# Nanobody edits against excinuclease ABC subunit C

Target, bacterial excinuclease ABC subunit C (possibly a single domain): MSEALKEEAREILETLSLTSFESCYPLSRDFETVPSNPGFYAFRHRRKGILYIGIGNNLRRRFRNGHKALSWAFVDRLDSDDVRIAIVEMGRRTPLEVEYLETRMIQSARPGYNTRMK

Starting nanobody: QVQLVETGGGLVQAGGSLRLSCAASGNISSIFFMGWFRQAPGKQRELVAAIFRGGNTDYADSVKGRFTISRDNTKGSVYLQMNSLKPEDTAVYYCAAAVYISPTKLTGYWGRGTQVTVSS

The two are predicted to dock like this:
């Protein structure tokens, strides 16, 4: 079980990292192109890679209501054309599995916006 | 096209309070978020507080519990209540807005800044 979840975390992180940038979701108004499904997500920068990793029960609502990674991207003066969202749908995973997978991926990738204090 | 005008800065003793105001005009219906950013001499500009169109807020850790951002939903005005001020809060405070200029493109607008000085 634990080893299977470790491998699954690597697979999800690989998908979030390697989905072509052009296939990722743009920062559309009200995030209308983003599915309303539960899922894992990463804010991806065209050149810097993964900025932030997270989970949500309704991804569109999660982003539409406002997200701290977007305020950090604004502080860093990133062009909105260079930031998109990679998504892996949550599927049949339990809440405990989802928390483990998210934690494992963040520990492995150490995205700057997950760890930024200031 | 959005214009931002800050007011409320000034000199205050440590432990005191100030309230900053930011008036937004122009195409305010397209604002995604507004916020306050600050820059002290020799330091990088940093987020202080932001309020998003959906109502979520974000705060720098250094100001949590002391500063409160709020919004007048009808006017697009944003306020920063700064309590328990410390000398390290001394900076130029900028109002900023992230605004949709097309369905998928955000651009930033900045105010001129207002000086806040906290003396010990």
């Amino acid at each position: 079980m634990s080893e299977a979840l470790k491998e699954e975390a690597r697979e999800i992180l690989e998908t979030l990292s390697l989905t072509s940038f052009e296939s990722c979701y743009p920062l559309s108004r009200d995030f209308e192109t983003v599915p309303s499904n539960p899922g894992f997500y990463a804010f991806r920068h065209r050149r810097k890679g993964i900025l932030y990793i997270g989970i949500g029960n309704n991804l569109r609502r999660r982003f539409r209501n406002g997200h701290k990674a977007l305020s950090w991207a604004f502080v860093d003066r990133l062009d909105s054309d260079d930031v998109r969202i990679a998504i892996v749908e949550m599927g049949r995973r339990t809440p405990l599995e989802v928390e483990y997978l998210e934690t494992r991926m963040i520990q492995s990738a150490r995205p700057g916006y997950n760890t930024r204090m200031k | 096209q959005v214009q931002l005008v800050e007011t409320g800065g000034g000199l205050v003793q440590a432990g005191g309070s100030l309230r900053l105001s930011c008036a937004a005009s122009g195409n305010i219906s397209s604002i995604f978020f507004m916020g306050w950013f600050r820059q002290a001499p020799g330091k990088q500009r940093e987020l202080v507080a932001a309020i998003f169109r959906g109502g979520n807020t974000d705060y720098a850790d250094s100001v949590k519990g002391r500063f409160t951002i709020s919004r007048d939903n009808t006017k697009g005005s944003v306020y920063l209540q700064m309590n328990s001020l410390k000398p390290e809060d001394t900076a130029v405070y900028y109002c900023a807005a992230a605004v949709y200029i097309s369905p998928t493109k955000l651009t930033g607008y900045w105010g001129r800044g207002t000086q806040v000085t906290v003396s010990s």

The site combines target residues 64–75, a largely helical stretch bearing the hydrophobic L70, F74 and V75, with a target loop at 26–31 and the target's acidic D79 and D81. Numbering is sequential along each chain, not by an antibody scheme, and residues belong to the nanobody unless marked as the target's.

All structures and shifts in binding are computed, with no experimental check. Each variant is compared with its parent, the best design up to that point.

## A97I and G108V

Predicted affinity falls with A97I and G108V in CDR3. V108 and F32 gain packing against target F74, but framework F37 loses it, and N56 and D58 each drop a hydrogen bond. I97 has no stable target contact. The extra bulk may shift the interface, though neither edit is tested alone.

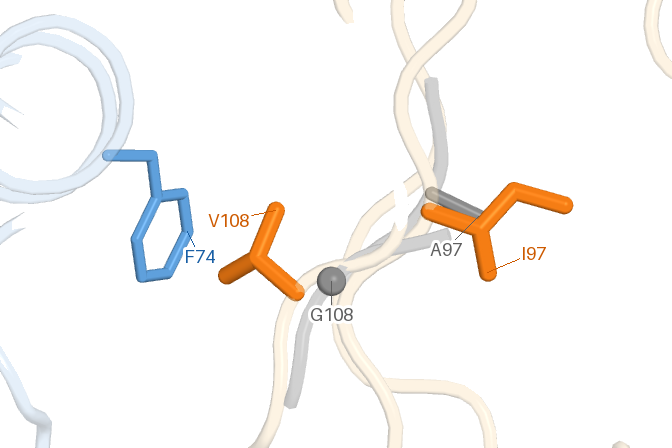
G108V and A97I beside target F74, with old side chains gray, new ones orange and target residues blue. These views use one predicted model apiece and draw its polar contacts as dashes; some don't hold up in repeat predictions, and the text doesn't count them.

## R53K and Y100F

R53K in CDR2 with Y100F in CDR3 leaves predicted binding about level, so the parent stays. K53 remains near the like-charged target R29 but forms a salt bridge to target D30. F100 keeps its packing and, lacking a hydroxyl, loses the hydrogen bond to the target S28 backbone. S30 and T104 also lose contacts, so gains and losses may cancel.

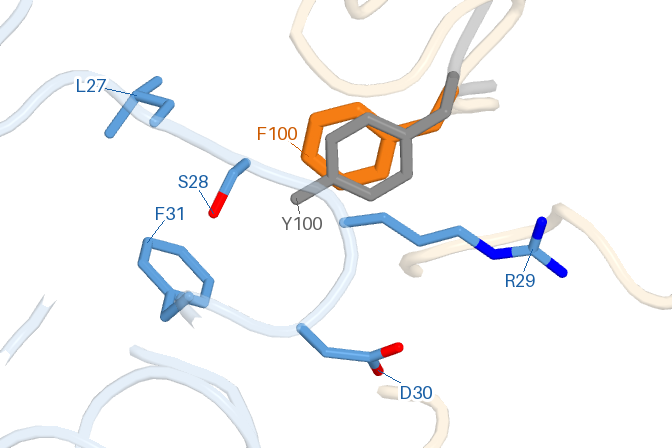
Y100F with target L27, S28, R29, D30 and F31.

## D58N and A98G

The variant with D58N in CDR2 and A98G in CDR3 ranks about the same and is not kept. Like aspartate, N58 rests against target K68 and hydrogen-bonds to target S71. Glycine lacks the methyl that meets target F74, and F33 loses contact with target S71.

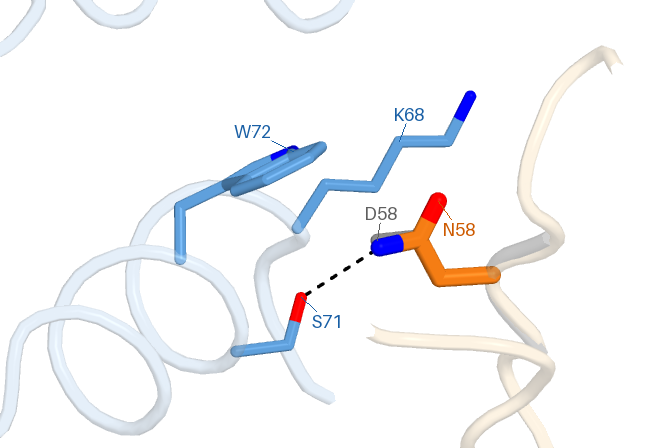
D58N with target K68, S71 and W72.

## K105A

K105A in CDR3 is predicted to impair binding severely. The lysine forms salt bridges with target D79 and D81, which alanine cannot do. The variant has no reliably modelled placement, so lost charge pairing is a likely cause inferred from the parent alone.

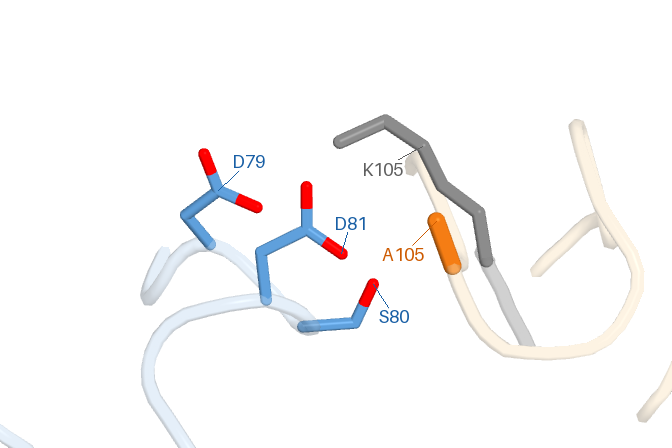
K105A with target D79, S80 and D81.

## D58N and G108P

With D58N and G108P, the modelled interaction gets stronger, and both carry forward. Proline lies against target F74, which glycine only grazes, and may also stiffen CDR3. N58 keeps the same partners, N56 settles against target G66, and Y100 gains a hydrogen bond to the target L27 backbone. The gain cannot be assigned to either edit alone.

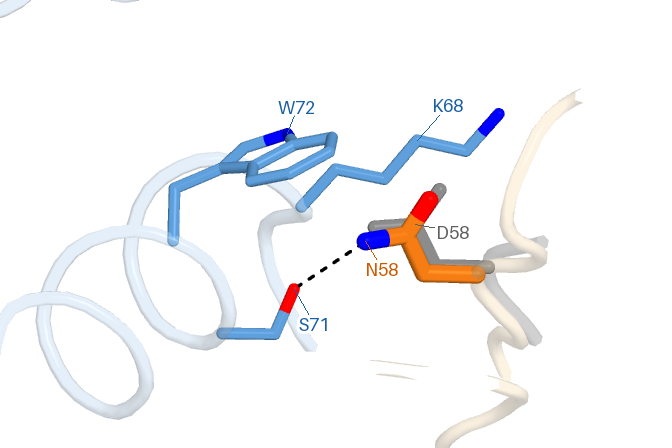
D58N beside target K68, S71 and W72.

## N56D and Y100W

Predicted affinity hardly moves with N56D in CDR2 and Y100W in CDR3, and the parent stands. D56 gives up asparagine's hydrogen bonds and packing with target N65 and G66. W100 loses tyrosine's hydrogen bonds but spreads across target L27, S28, R29 and F31, and its backbone bonds to target R29.

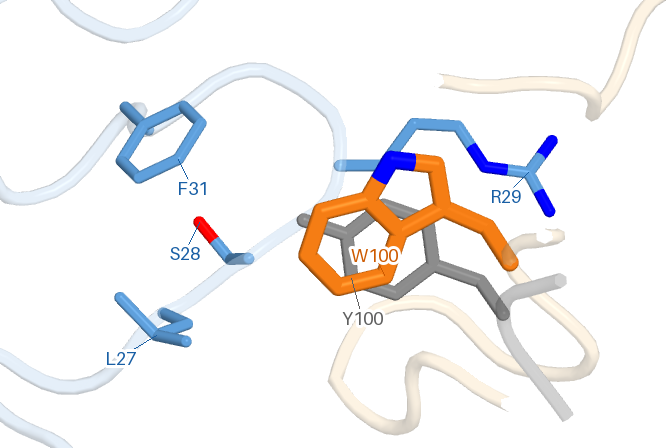
Y100W with target L27, S28, R29 and F31.

## N56D

On its own, N56D ranks far lower. Aspartate still touches target N65, but the hydrogen bonds to the target backbone at N65 and G66 disappear, plausibly because a carboxylate cannot donate as an amide does. By comparison, Y100W appears to compensate in the preceding variant.

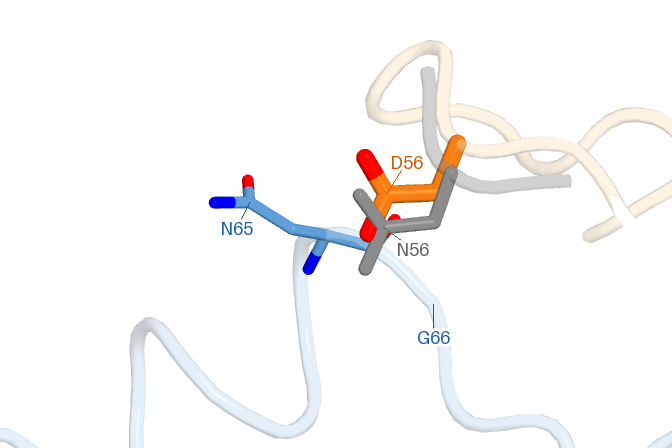
N56D with target N65 and G66.

## N58D and P103K

Combining the reversion N58D with P103K in CDR3 weakens the modelled interaction. Position 58 keeps its contacts, and K103 retains the main-chain hydrogen bond with target R29. The contacts do not explain the decline.

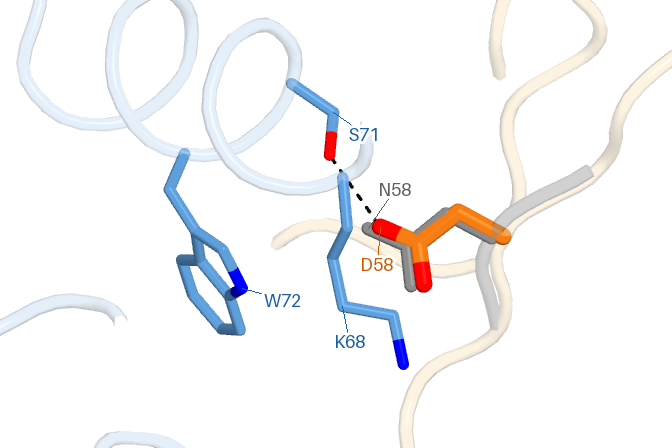
N58D with target K68, S71 and W72.

## F52S

F52S in CDR2 makes predicted affinity fall sharply. The ring covers target G66, H67 and S71, whereas serine meets only target N65. N56 and N58 each lose a hydrogen bond too, suggesting that the ring both fills space and positions its polar neighbours.

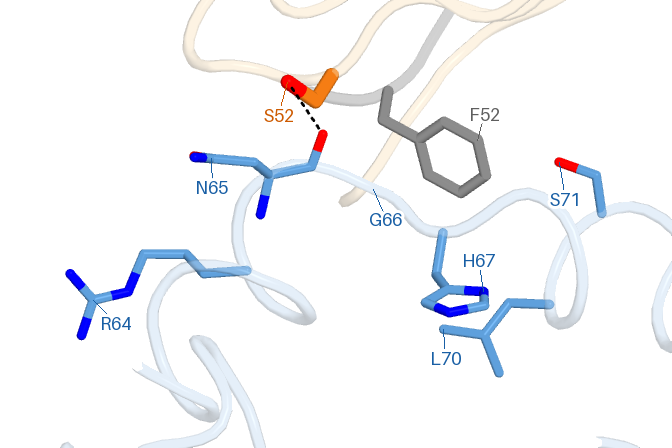
F52S with target R64, N65, G66, H67, L70 and S71.

## A98G

A98G alone is predicted to impair binding. Removing the methyl nearly ends this position's contact with target F74, and glycine may loosen CDR3. The earlier level result with D58N hints that N58 offsets this cost, although the parents differ.

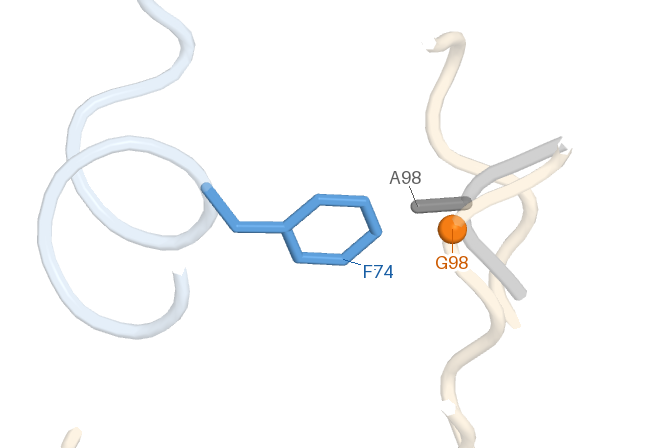
A98G with target F74.

## G55N

The G55N variant, edited in CDR2, ranks lower. Glycine brushes target N65, while asparagine finds no lasting partner. Neighbouring N56 loses its main-chain bond with target N65 and its packing on target G66, despite gaining another hydrogen bond. The turn may need a shape that glycine adopts more easily.

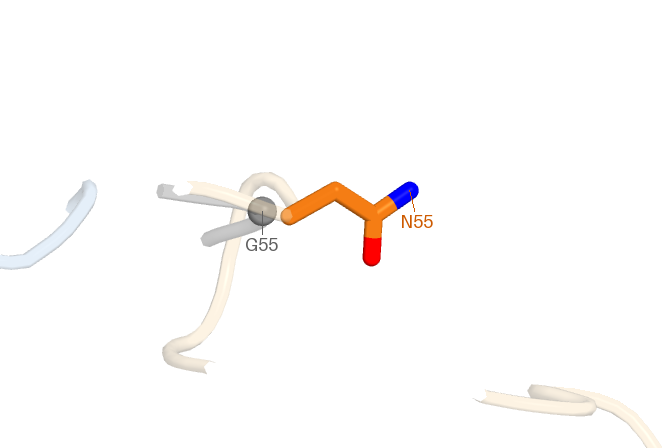
G55N, with no target residue near enough to draw.

## T104G

The modelled interaction gets much weaker with T104G in CDR3. Threonine sits against target P26 and S28, whereas glycine bonds through its backbone to target S80. Y100 and P103 lose hydrogen bonds to target L27 and R29, respectively, so threonine probably helps hold CDR3 along this target loop.

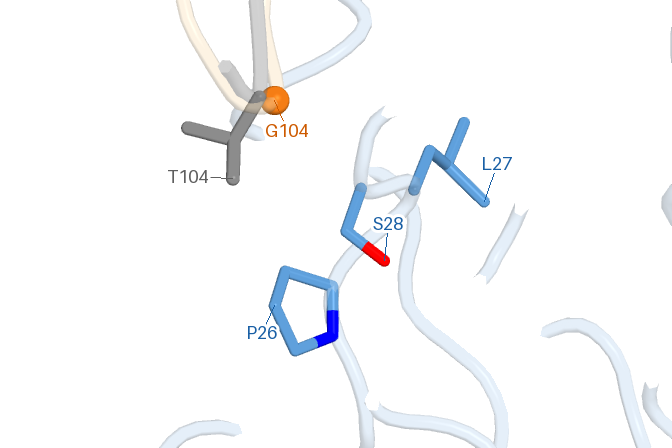
T104G with target P26, L27 and S28.

## F33L

Predicted affinity rises with F33L in CDR1, and the edit joins the parent. Phenylalanine contacts target S71 and F74, while leucine keeps only the latter. A smaller hydrophobic group may fit more comfortably against the helix, but no new contact accounts for the gain.

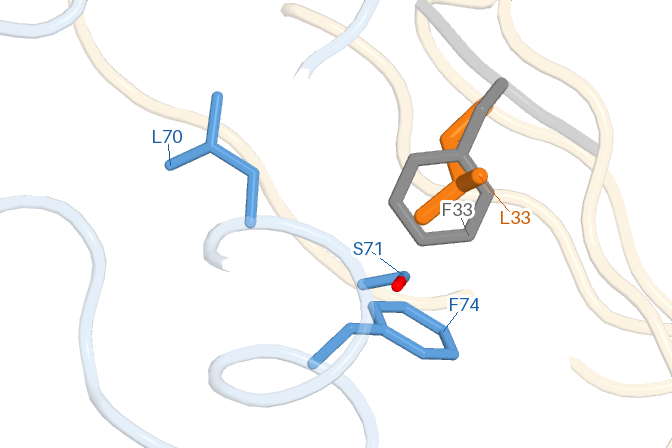
F33L with target L70, S71 and F74.

## A98G on the F33L parent

With L33 in place, A98G again ranks lower. Contact with target F74 fades, this time without other contact changes, which supports a direct contribution from the alanine methyl.

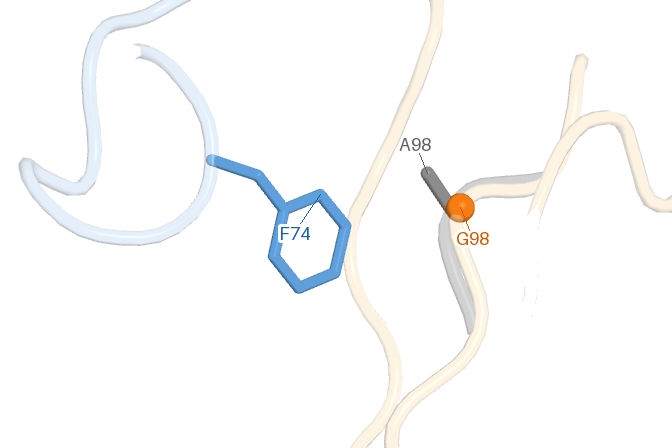
A98G beside target F74.

## P108L

P108L in CDR3 is predicted to impair binding. Although larger, leucine scarcely reaches target F74, and framework W110 loses its contact with that ring as well. Proline's compact shape seems to matter more here than hydrophobic bulk.

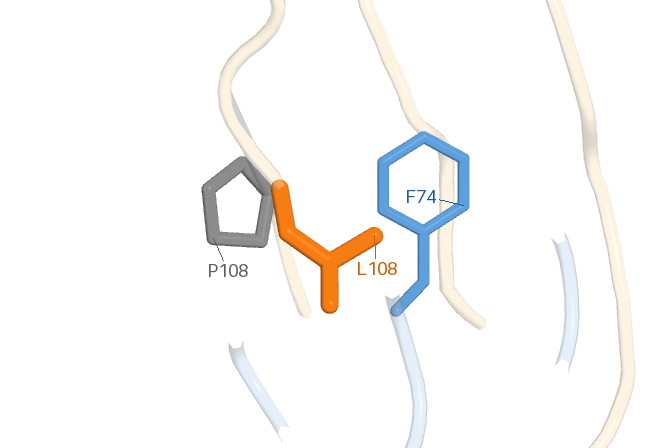
P108L with target F74.

## T57I

T57I in CDR2 is predicted to improve binding and is kept. The position lies between the contacting N56 and N58, but neither threonine nor isoleucine touches the target consistently, so the contacts leave the gain unexplained.

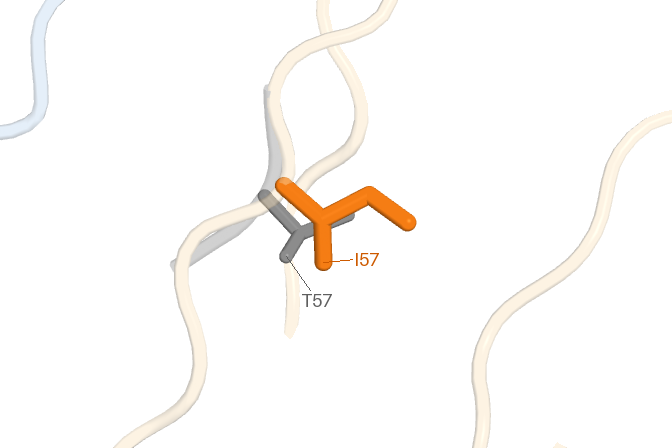
T57I, with no target residue close enough to show.

## F32Y

Predicted affinity falls with F32Y in CDR1. Tyrosine preserves the packing against target F31 and L70 and adds hydrogen bonds to the target backbone at F63 and H67. However, L33, F52 and K105 lose packing with target F74, S71 and D81, respectively. Accommodating the hydroxyl may cost more than its bonds return.

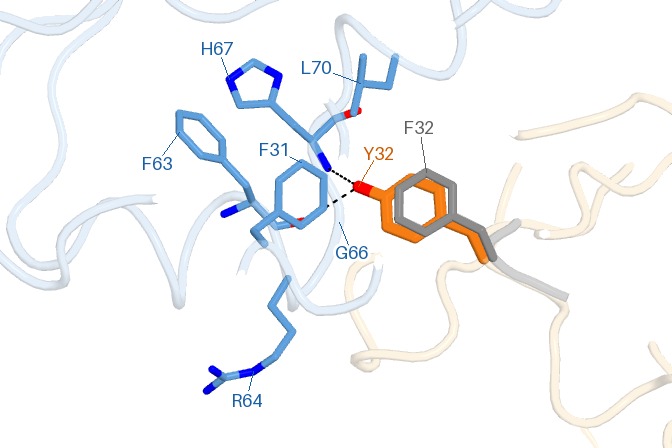
F32Y with target F31, F63, R64, G66, H67 and L70.

## F33L, T57I, D58N and G108P together

The best design carries these four edits. It ranks far higher than the starting nanobody, and its interface is predicted with confidence.

Final nanobody: QVQLVETGGGLVQAGGSLRLSCAASGNISSIFLMGWFRQAPGKQRELVAAIFRGGNINYADSVKGRFTISRDNTKGSVYLQMNSLKPEDTAVYYCAAAVYISPTKLTPYWGRGTQVTVSS

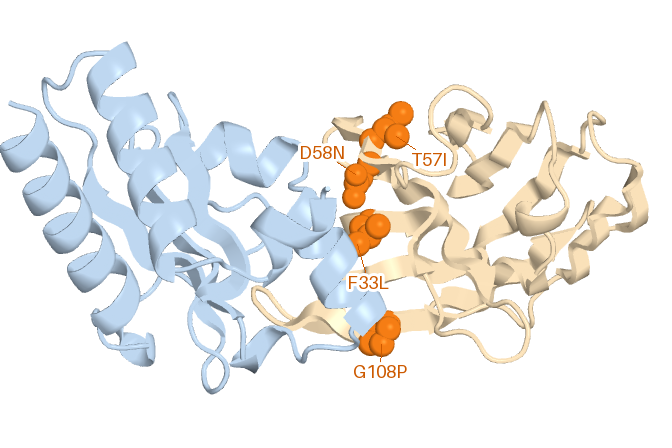
The final complex, with the target pale blue, the nanobody pale orange and side chains that differ from the start as orange spheres.

## What this target wants from a binder

The predictions favor a closely fitted hydrophobic surround for target F74, built from L33, F37, A96, A98, P108 and W110. Size is specific to each position: leucine over phenylalanine at 33, alanine over glycine at 98, and proline over leucine at 108.

The largest predicted losses point to four anchors. Position 105 favors a positive charge for target D79 and D81, and 104 a threonine against target P26 and S28. Position 52 favors an aromatic ring over target G66 and H67, and 56 a neutral amide for the nearby target backbone. The predictions also favor glycine at 55, isoleucine at 57 and, less certainly, asparagine at 58.

They argue against trimming the anchors, introducing an acid at 56 on its own, or adding a hydroxyl to F32. A new hydrogen bond is no assurance of better predicted binding when packing is lost elsewhere.